# Designing a nanobody against an IrrE N-terminal-like protein

The target is an IrrE N-terminal-like domain-containing protein from Nonomuraea maritima, possibly a single domain of it.

Target sequence: MRVPPSVAAALNAVPPPHPFDLDLYLSLVQDARGRRILIHDLPRAAVAAVCGAWIPWEGVDHVFIDPAADGLHRDHIIAHEIGHMFLDTTAGRNSGIDTTSLRLLLATVGAPPTVAVAARSGTDAHERDVELFALLTVTGQAPPRQSSRIDRVFSALDYP

Starting nanobody: EVQLVESGGGLVQAGGSLRLSCAASGFTSSNYTNTWYRQAPGKEREWVAAIISSGRLYYADSVKGRFTISRDNSKNTVYLQMNSLKPEDTAVYYCNVFIKTSDGGFERYWGQGTQVTVSS

Structure prediction before any mutation:
């Protein structure tokens, strides 16, 4: 099993509790980053396009979550957005979010459209690293290194 | 106003024991997490032990088996029983409360800390 060095470093920066507890983990993350986290429901218009998003604005990490998500699914979506906080070096955002949905989220937090441009800088390889971070955070288990088929199953079950 | 007051620190020889207390007041949420942190000179602050709202207990690997966190809800007090103390446990110990707020945010409150010094 091999964990990319960037993912290993992020996990070591704030080791997640096992068994996972979201509130404890958020407490540790906020302490390590020195920034407040504020969790919002995704607007209905955006839910069809994304399950979660992260917009850093005015010293706050705004995290948007599908209001229908619960249990492990909710934990995983939130952990995915936290993965962007540690693995992105520019500005947090979600790959694949459409312009209309992004504009709604920016309006919700009072952020200008220029934040929307910054929020589009992620790559597919980077997104895979963030997804691996989220999986390890919530489950405490590295995926088996033996098969990409197994990786596709985990991706389909947890978060696109 | 939320207040956290730590007590019970002091000087102790290696192999000894101390019990830290953190008395909390001024908040009304029943759904909160208590965490003990410590910071040794020249080092970053690190978490040590936690008790979440369900009562589940968590420990950092460096203290597991030696430290026990507990909570007395009738007194709004959380404890850290520290046994088999080592010189590397020397630090200022901080109590923390983490509370979910109704606006989707979180509030963190800290005590002022209590010094623990373990001599060899």
């Amino acid at each position: 099993m091999r964990v990319p060095p960037s993912v290993a470093a992020a996990l070591n920066a704030v080791p997640p509790p096992h068994p996972f507890d979201l509130d404890l983990y958020l407490s540790l993350v906020q302490d390590a980053r020195g920034r407040r986290i504020l969790i919002h429901d995704l607007p209905r218009a955006a839910v069809a396009a994304v399950c979660g998003a992260w917009i850093p604005w005015e010293g706050v990490d705004h995290v948007f979550i599908d209001p229908a998500a619960d249990g492990l699914h909710r934990d995983h979506i939130i952990a995915h957005e936290i993965g962007h906080m540690f693995l992105d070096t520019t500005a947090g955002r979600n790959s694949g979010i459409d312009t209309t949905s992004l504009r709604l989220l920016l309006a919700t937090v009072g952020a200008p459209p220029t934040v929307a441009v910054a929020a589009r800088s992620g790559t597919d390889a980077h997104e895979r690293d963030v997804e691996l971070f989220a999986l390890l955070t919530v489950t405490g288990q590295a995926p088996p290194r033996q098969s990409s088929r197994i990786d596709r199953v985990f991706s389909a079950l947890d978060y696109p | 106003e939320v207040q956290l007051v730590e007590s019970g620190g002091g000087l102790v020889q290696a192999g000894g024991s101390l019990r830290l207390s953190c008395a909390a007041s001024g908040f009304t949420s029943s759904n909160y997490t208590n965490t003990w942190y410590r910071q040794a000179p020249g080092k970053e602050r690190e978490w040590v032990a936690a008790i979440i709202s369900s009562g589940r207990l968590y420990y950092a690997d460096s203290v597991k088996g030696r430290f026990t966190i507990s909570r007395d809800n009738s007194k709004n007090t959380v404890y850290l029983q520290m046994n088999s103390l080592k010189p590397e446990d020397t630090a200022v110990y901080y109590c923390n409360v983490f509370i979910k707020t109704s606006d989707g945010g979180f509030e963190r409150y800290w005590g002022q800390g209590t010094q623990v010094t373990v001599s060899s």

The target site spans loop residues P15 to P19 and D21, helical residues between D23 and D31, and strand residues R36 to L38. Numbering is sequential along each chain, not by an antibody scheme.

All structures and binding outcomes here are computed, not measured. Each design makes substitutions in the current lead, the best binder so far.

## N34M and R108Q

Q: Do N34M and R108Q make a better predicted binder?

A: No, a far worse one. Binder R108 originally forms a salt bridge with target D31, while binder N34 has no steady contact. The variant has no reliable pose to explain the drop.

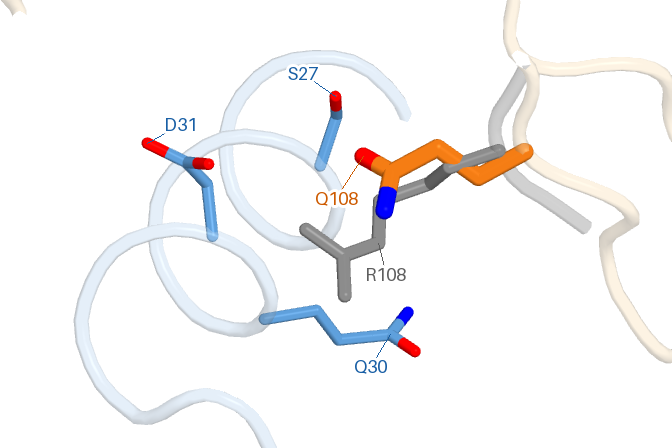
R108Q is overlaid on the earlier pose near target S27, Q30 and D31 (old side chain gray, new orange, target blue). Dashes in these pictures mark polar contacts in a single prediction; the description keeps to bonds found in a majority of the models.

## A50F and G104I

Q: With A50F and G104I, is predicted binding better or worse?

A: Far worse. In the current lead, A50 touches target L24 and G104 pairs backbones with target I39. Larger side chains may crowd these spots, but the variant cannot be placed confidently.

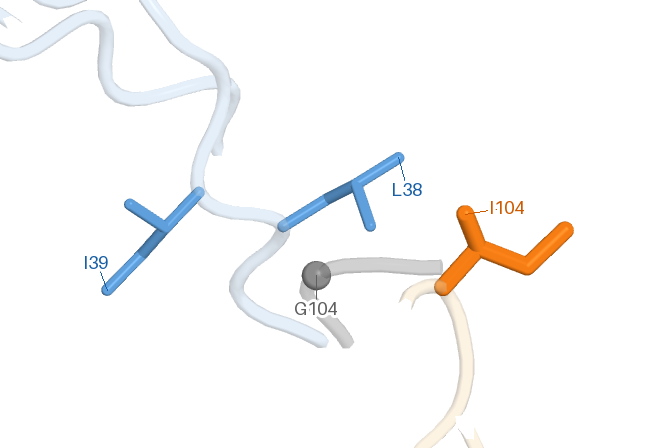
G104I is overlaid on the earlier pose beside target L38 and I39.

## Y58L, F98K and G104A

Q: Which way do Y58L, F98K and G104A move predicted binding?

A: Sharply downward. Binder Y58 originally covers the target's proline-rich loop, F98 its helix, and G104 meets target I39. Losing aromatic packing is a plausible cause, though no dependable pose emerges.

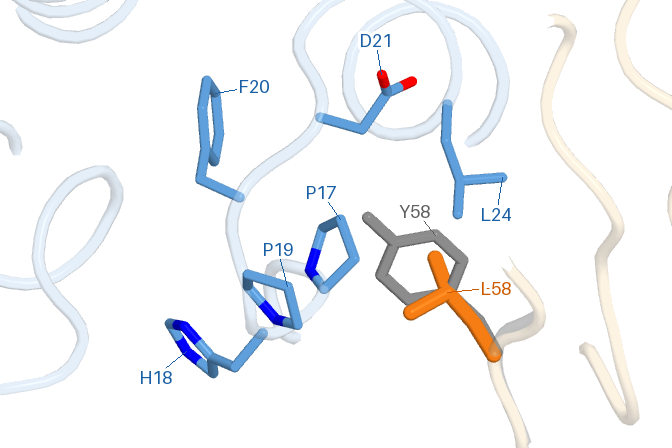
Y58L is overlaid on the earlier pose near target P17 to D21 and L24.

## N34M, I52L and R108Q

Q: How do N34M, I52L and R108Q affect predicted affinity?

A: It decreases. The pose shifts, with binder M34 still making no steady contact and L52 keeping target D21 and L24. Binder Q108 only grazes the helix, so the lost salt bridge to target D31 may contribute.

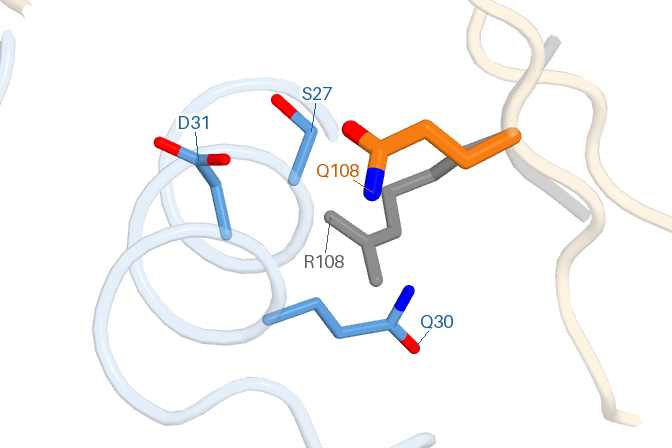
R108Q is shown with target S27, Q30 and D31.

## T33R, N96T and D103W

Q: Do T33R, N96T and D103W leave predicted binding intact?

A: No, they impair it severely. Binder T33 and N96 originally brush the target helix, and D103 brushes target L38 and I39. Without a trustworthy new pose, the cause remains open.

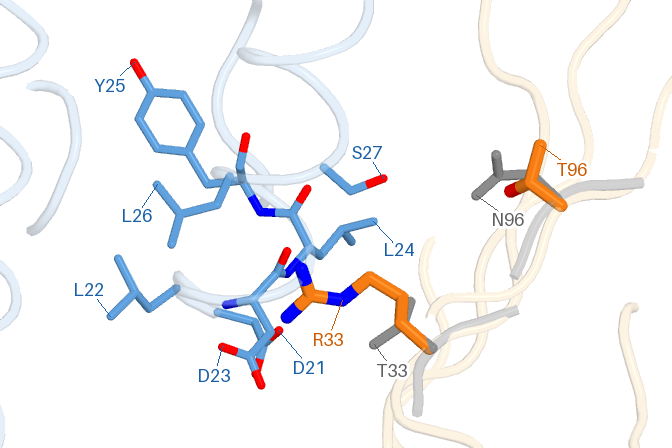
T33R and N96T are overlaid on the earlier pose near target D21 to S27.

## I52K, F106L and E107D

Q: Would I52K, F106L and E107D compromise the binder's hold?

A: Unlikely; the predicted hold tightens, and this becomes the current lead. In CDR2, K52 adds a salt bridge to target D21. In CDR3, D107 pairs with target R36, where glutamate had no steady partner. Binder L106 trades target Q30 and I39 for D23 and S27. Charge pairing probably helps, although no substitution is isolated.

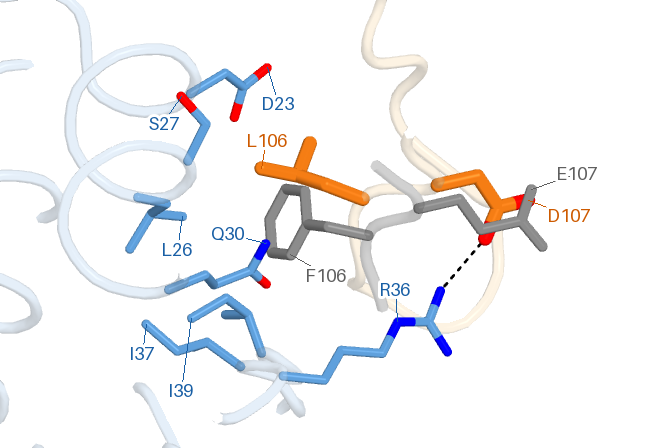
F106L and E107D are shown with target D23, L26, S27, Q30 and R36.

## R56M and L106V

Q: Do R56M and L106V make a better predicted binder?

A: No, it is about the same, so neither is kept. Binder M56 touches target P19 as arginine did. The shorter V106 gives up some helix packing but gains a backbone hydrogen bond to target Q30, perhaps an even exchange.

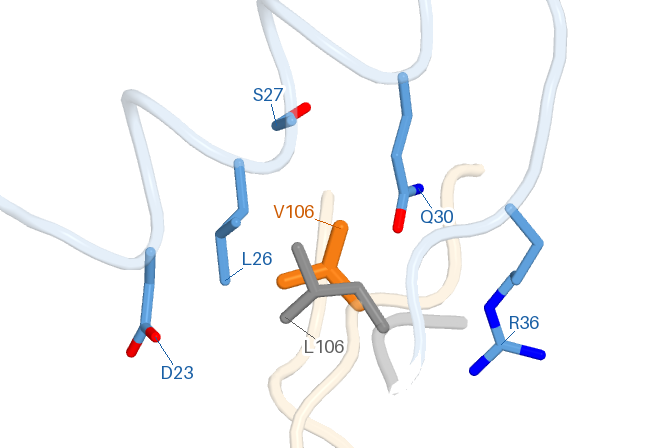
L106V is shown with target D23, L26, S27 and Q30.

## K100N and G104W

Q: With K100N and G104W, is predicted binding better or worse?

A: Worse. Neutral binder N100 reduces the salt bridge with target D23 to a hydrogen bond. Binder W104 rests against target I39 but loses glycine's backbone bond. Either change could be responsible.

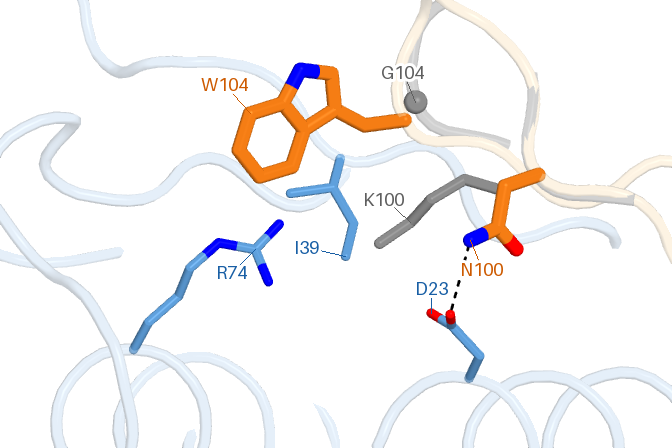
G104W and K100N are shown with target D23, I39 and R74.

## G104V and L106D

Q: Which way do G104V and L106D move predicted binding?

A: Neither way appreciably, and the current lead stays. Binder V104 keeps the backbone bond to target I39, so glycine appears dispensable. Binder D106 exchanges helix packing for hydrogen bonds to target Q30 and R36.

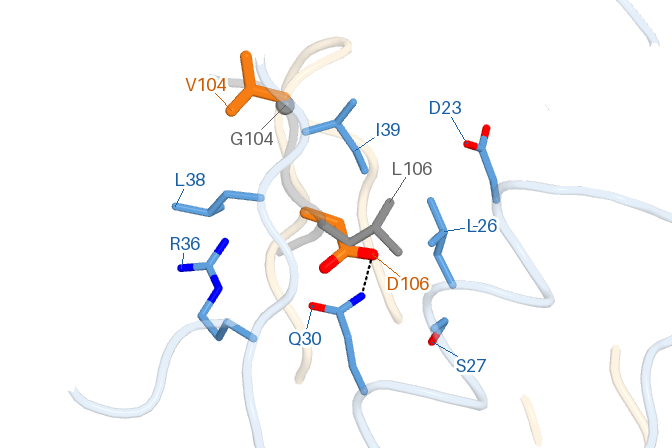
L106D and G104V are shown with target Q30, R36 and I39.

## A50P and D103Q

Q: How do A50P and D103Q affect predicted affinity?

A: It falls steeply. Binder Q103 loses the salt bridge that D103 makes with target R36 in the current lead. Binder P50 still touches target L24, but proline lacks a backbone hydrogen-bond donor and may distort CDR2.

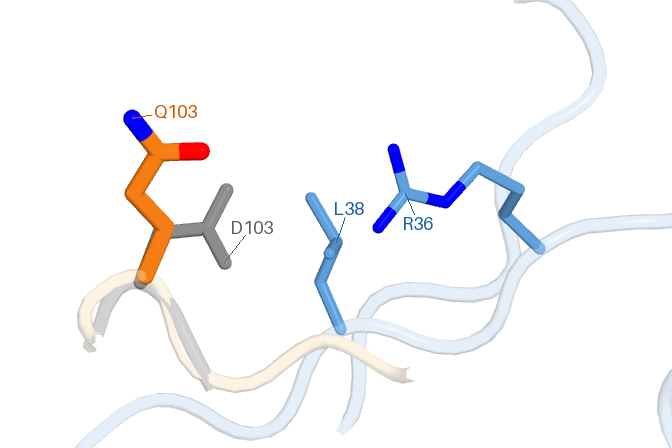
D103Q is shown with target R36 and L38.

## R56K and D103G

Q: Do R56K and D103G leave predicted binding intact?

A: Yes, essentially untouched, and neither is kept. Binder K56 eases away from target P19, and G103 loses the bridge to target R36. That bridge therefore seems optional, casting suspicion on A50P in the previous design.

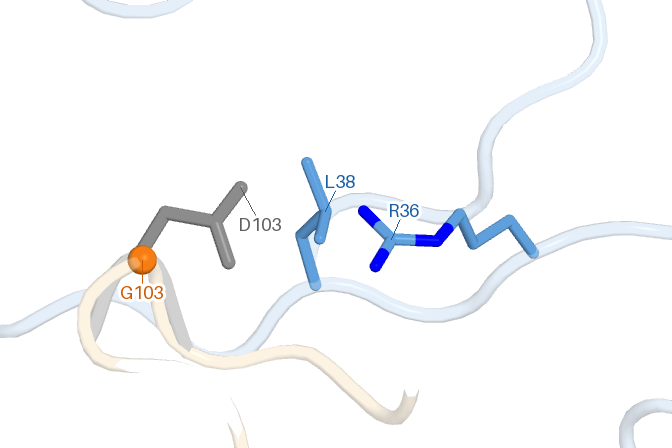
D103G is shown with target R36 and L38.

## R56V, F98R and D103E

Q: Would R56V, F98R and D103E compromise the binder's hold?

A: Yes, the predicted hold weakens greatly. Binder R98 leaves target D23 and L24 and pairs with D31, while binder V56 and E103 lack steady contacts. The pose shifts, possibly because a charge replaces a ring against the helix.

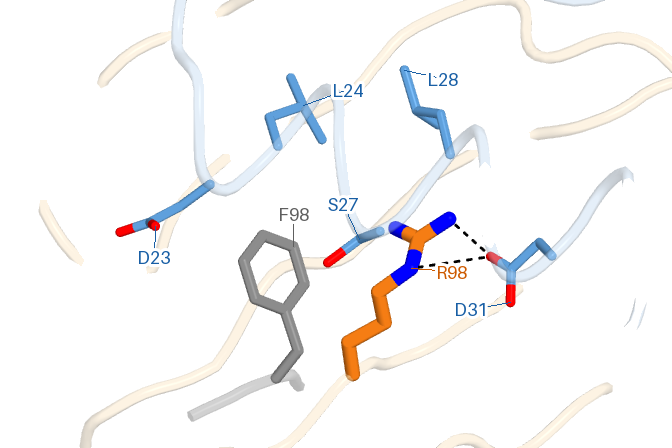
F98R is shown with target D23, L24, S27 and D31.

## L106F and R108Q

Q: Do L106F and R108Q make a better predicted binder?

A: Yes, and this becomes the current lead. Restored binder F106 keeps target D23 and S27, and its backbone bonds to target Q30 and R36. Binder Q108 hydrogen-bonds to target D31, whose salt bridge passes to framework R45. The earlier R108Q designs carry N34M and lack K52 and D107, so context may explain the contrast.

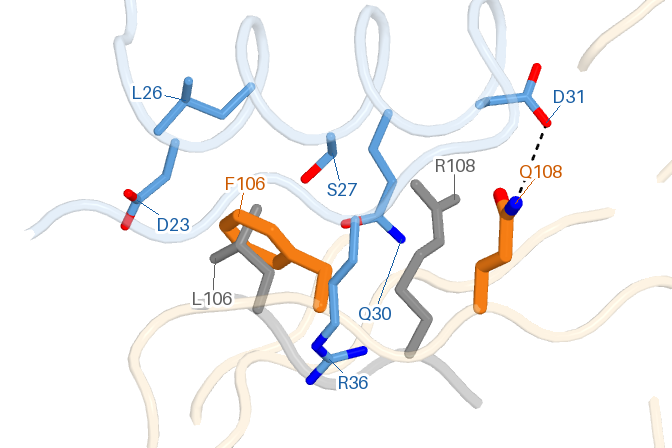
L106F and R108Q are shown with target D23, S27, Q30, D31 and R36.

## Y58R and F106Y

Q: With Y58R and F106Y, is predicted binding better or worse?

A: Far worse. Binder R58 bonds to the target loop's backbone but loses target P17 and H18. Binder Y106 gains a hydrogen bond to target D23, while framework Y37 loses target D31. The new polar contacts apparently cannot compensate.

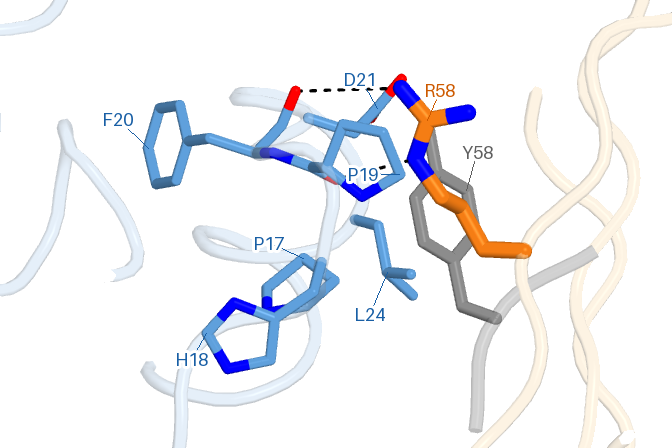
Y58R is shown with target P17 to D21 and L24.

## K52Y, T101N and G105K

Q: Which way do K52Y, T101N and G105K move predicted binding?

A: Steeply downward. In the current lead, K52 pairs with target D21, T101 hydrogen-bonds to target R36, and G105 skims that strand. Lost charge pairing or repulsion from R36 could matter, but the variant's placement is uncertain.

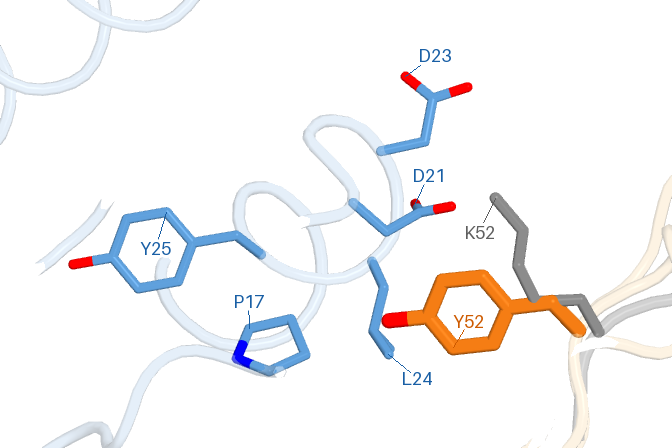
K52Y is overlaid on the earlier pose near target D21, D23 and L24.

## K52G and Q108N

Q: How do K52G and Q108N affect predicted affinity?

A: It decreases greatly. Binder G52 cannot form the salt bridge with target D21, and the shorter N108 loses the hydrogen bond to target D31. Binder S53 now bonds to D21, seemingly too little to make up the difference.

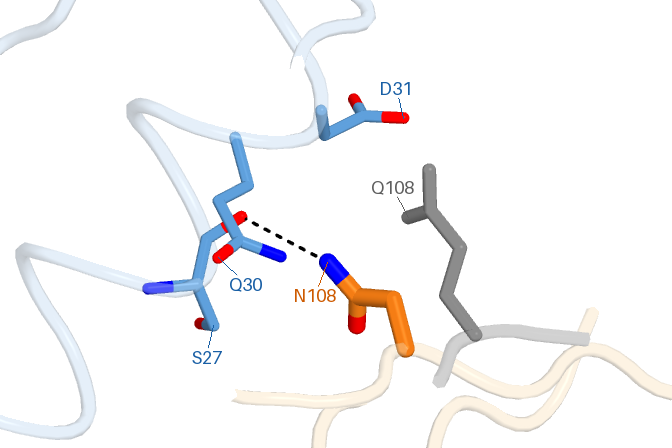
Q108N is shown with target S27, Q30 and D31.

## The resulting design

The best design comes from the L106F and R108Q step and is predicted to bind far better than the start. It carries I52K, E107D and R108Q, with position 106 back to phenylalanine.

Final nanobody: EVQLVESGGGLVQAGGSLRLSCAASGFTSSNYTNTWYRQAPGKEREWVAAIKSSGRLYYADSVKGRFTISRDNSKNTVYLQMNSLKPEDTAVYYCNVFIKTSDGGFDQYWGQGTQVTVSS

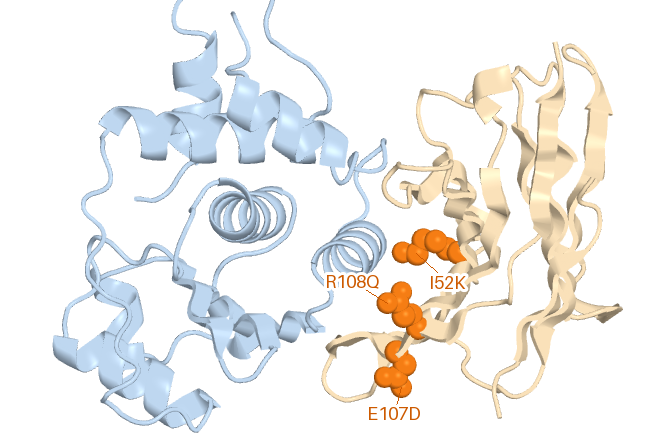
The final complex shows the target in pale blue and the binder in pale orange, with I52K, E107D and R108Q as orange spheres.

## What this target wants

The predictions favor matched charges: binder K52 and K100 against target D21 and D23, and binder D107 against target R36. They also favor aromatics, with binder W47 and Y58 on the proline-rich loop and F98 on the helix, plus a small residue at binder 50. Target D31 suits a surround of binder Y37, R45, Q108 and W110.

Binder positions 56, 103, 104 and 106 appear to tolerate some variety. The predictions disfavor positive charges at binder 58 or 98, bulk or proline at 50, and removing lysine from 52 or 100. Because the substitutions come in groups, each preference remains an inference.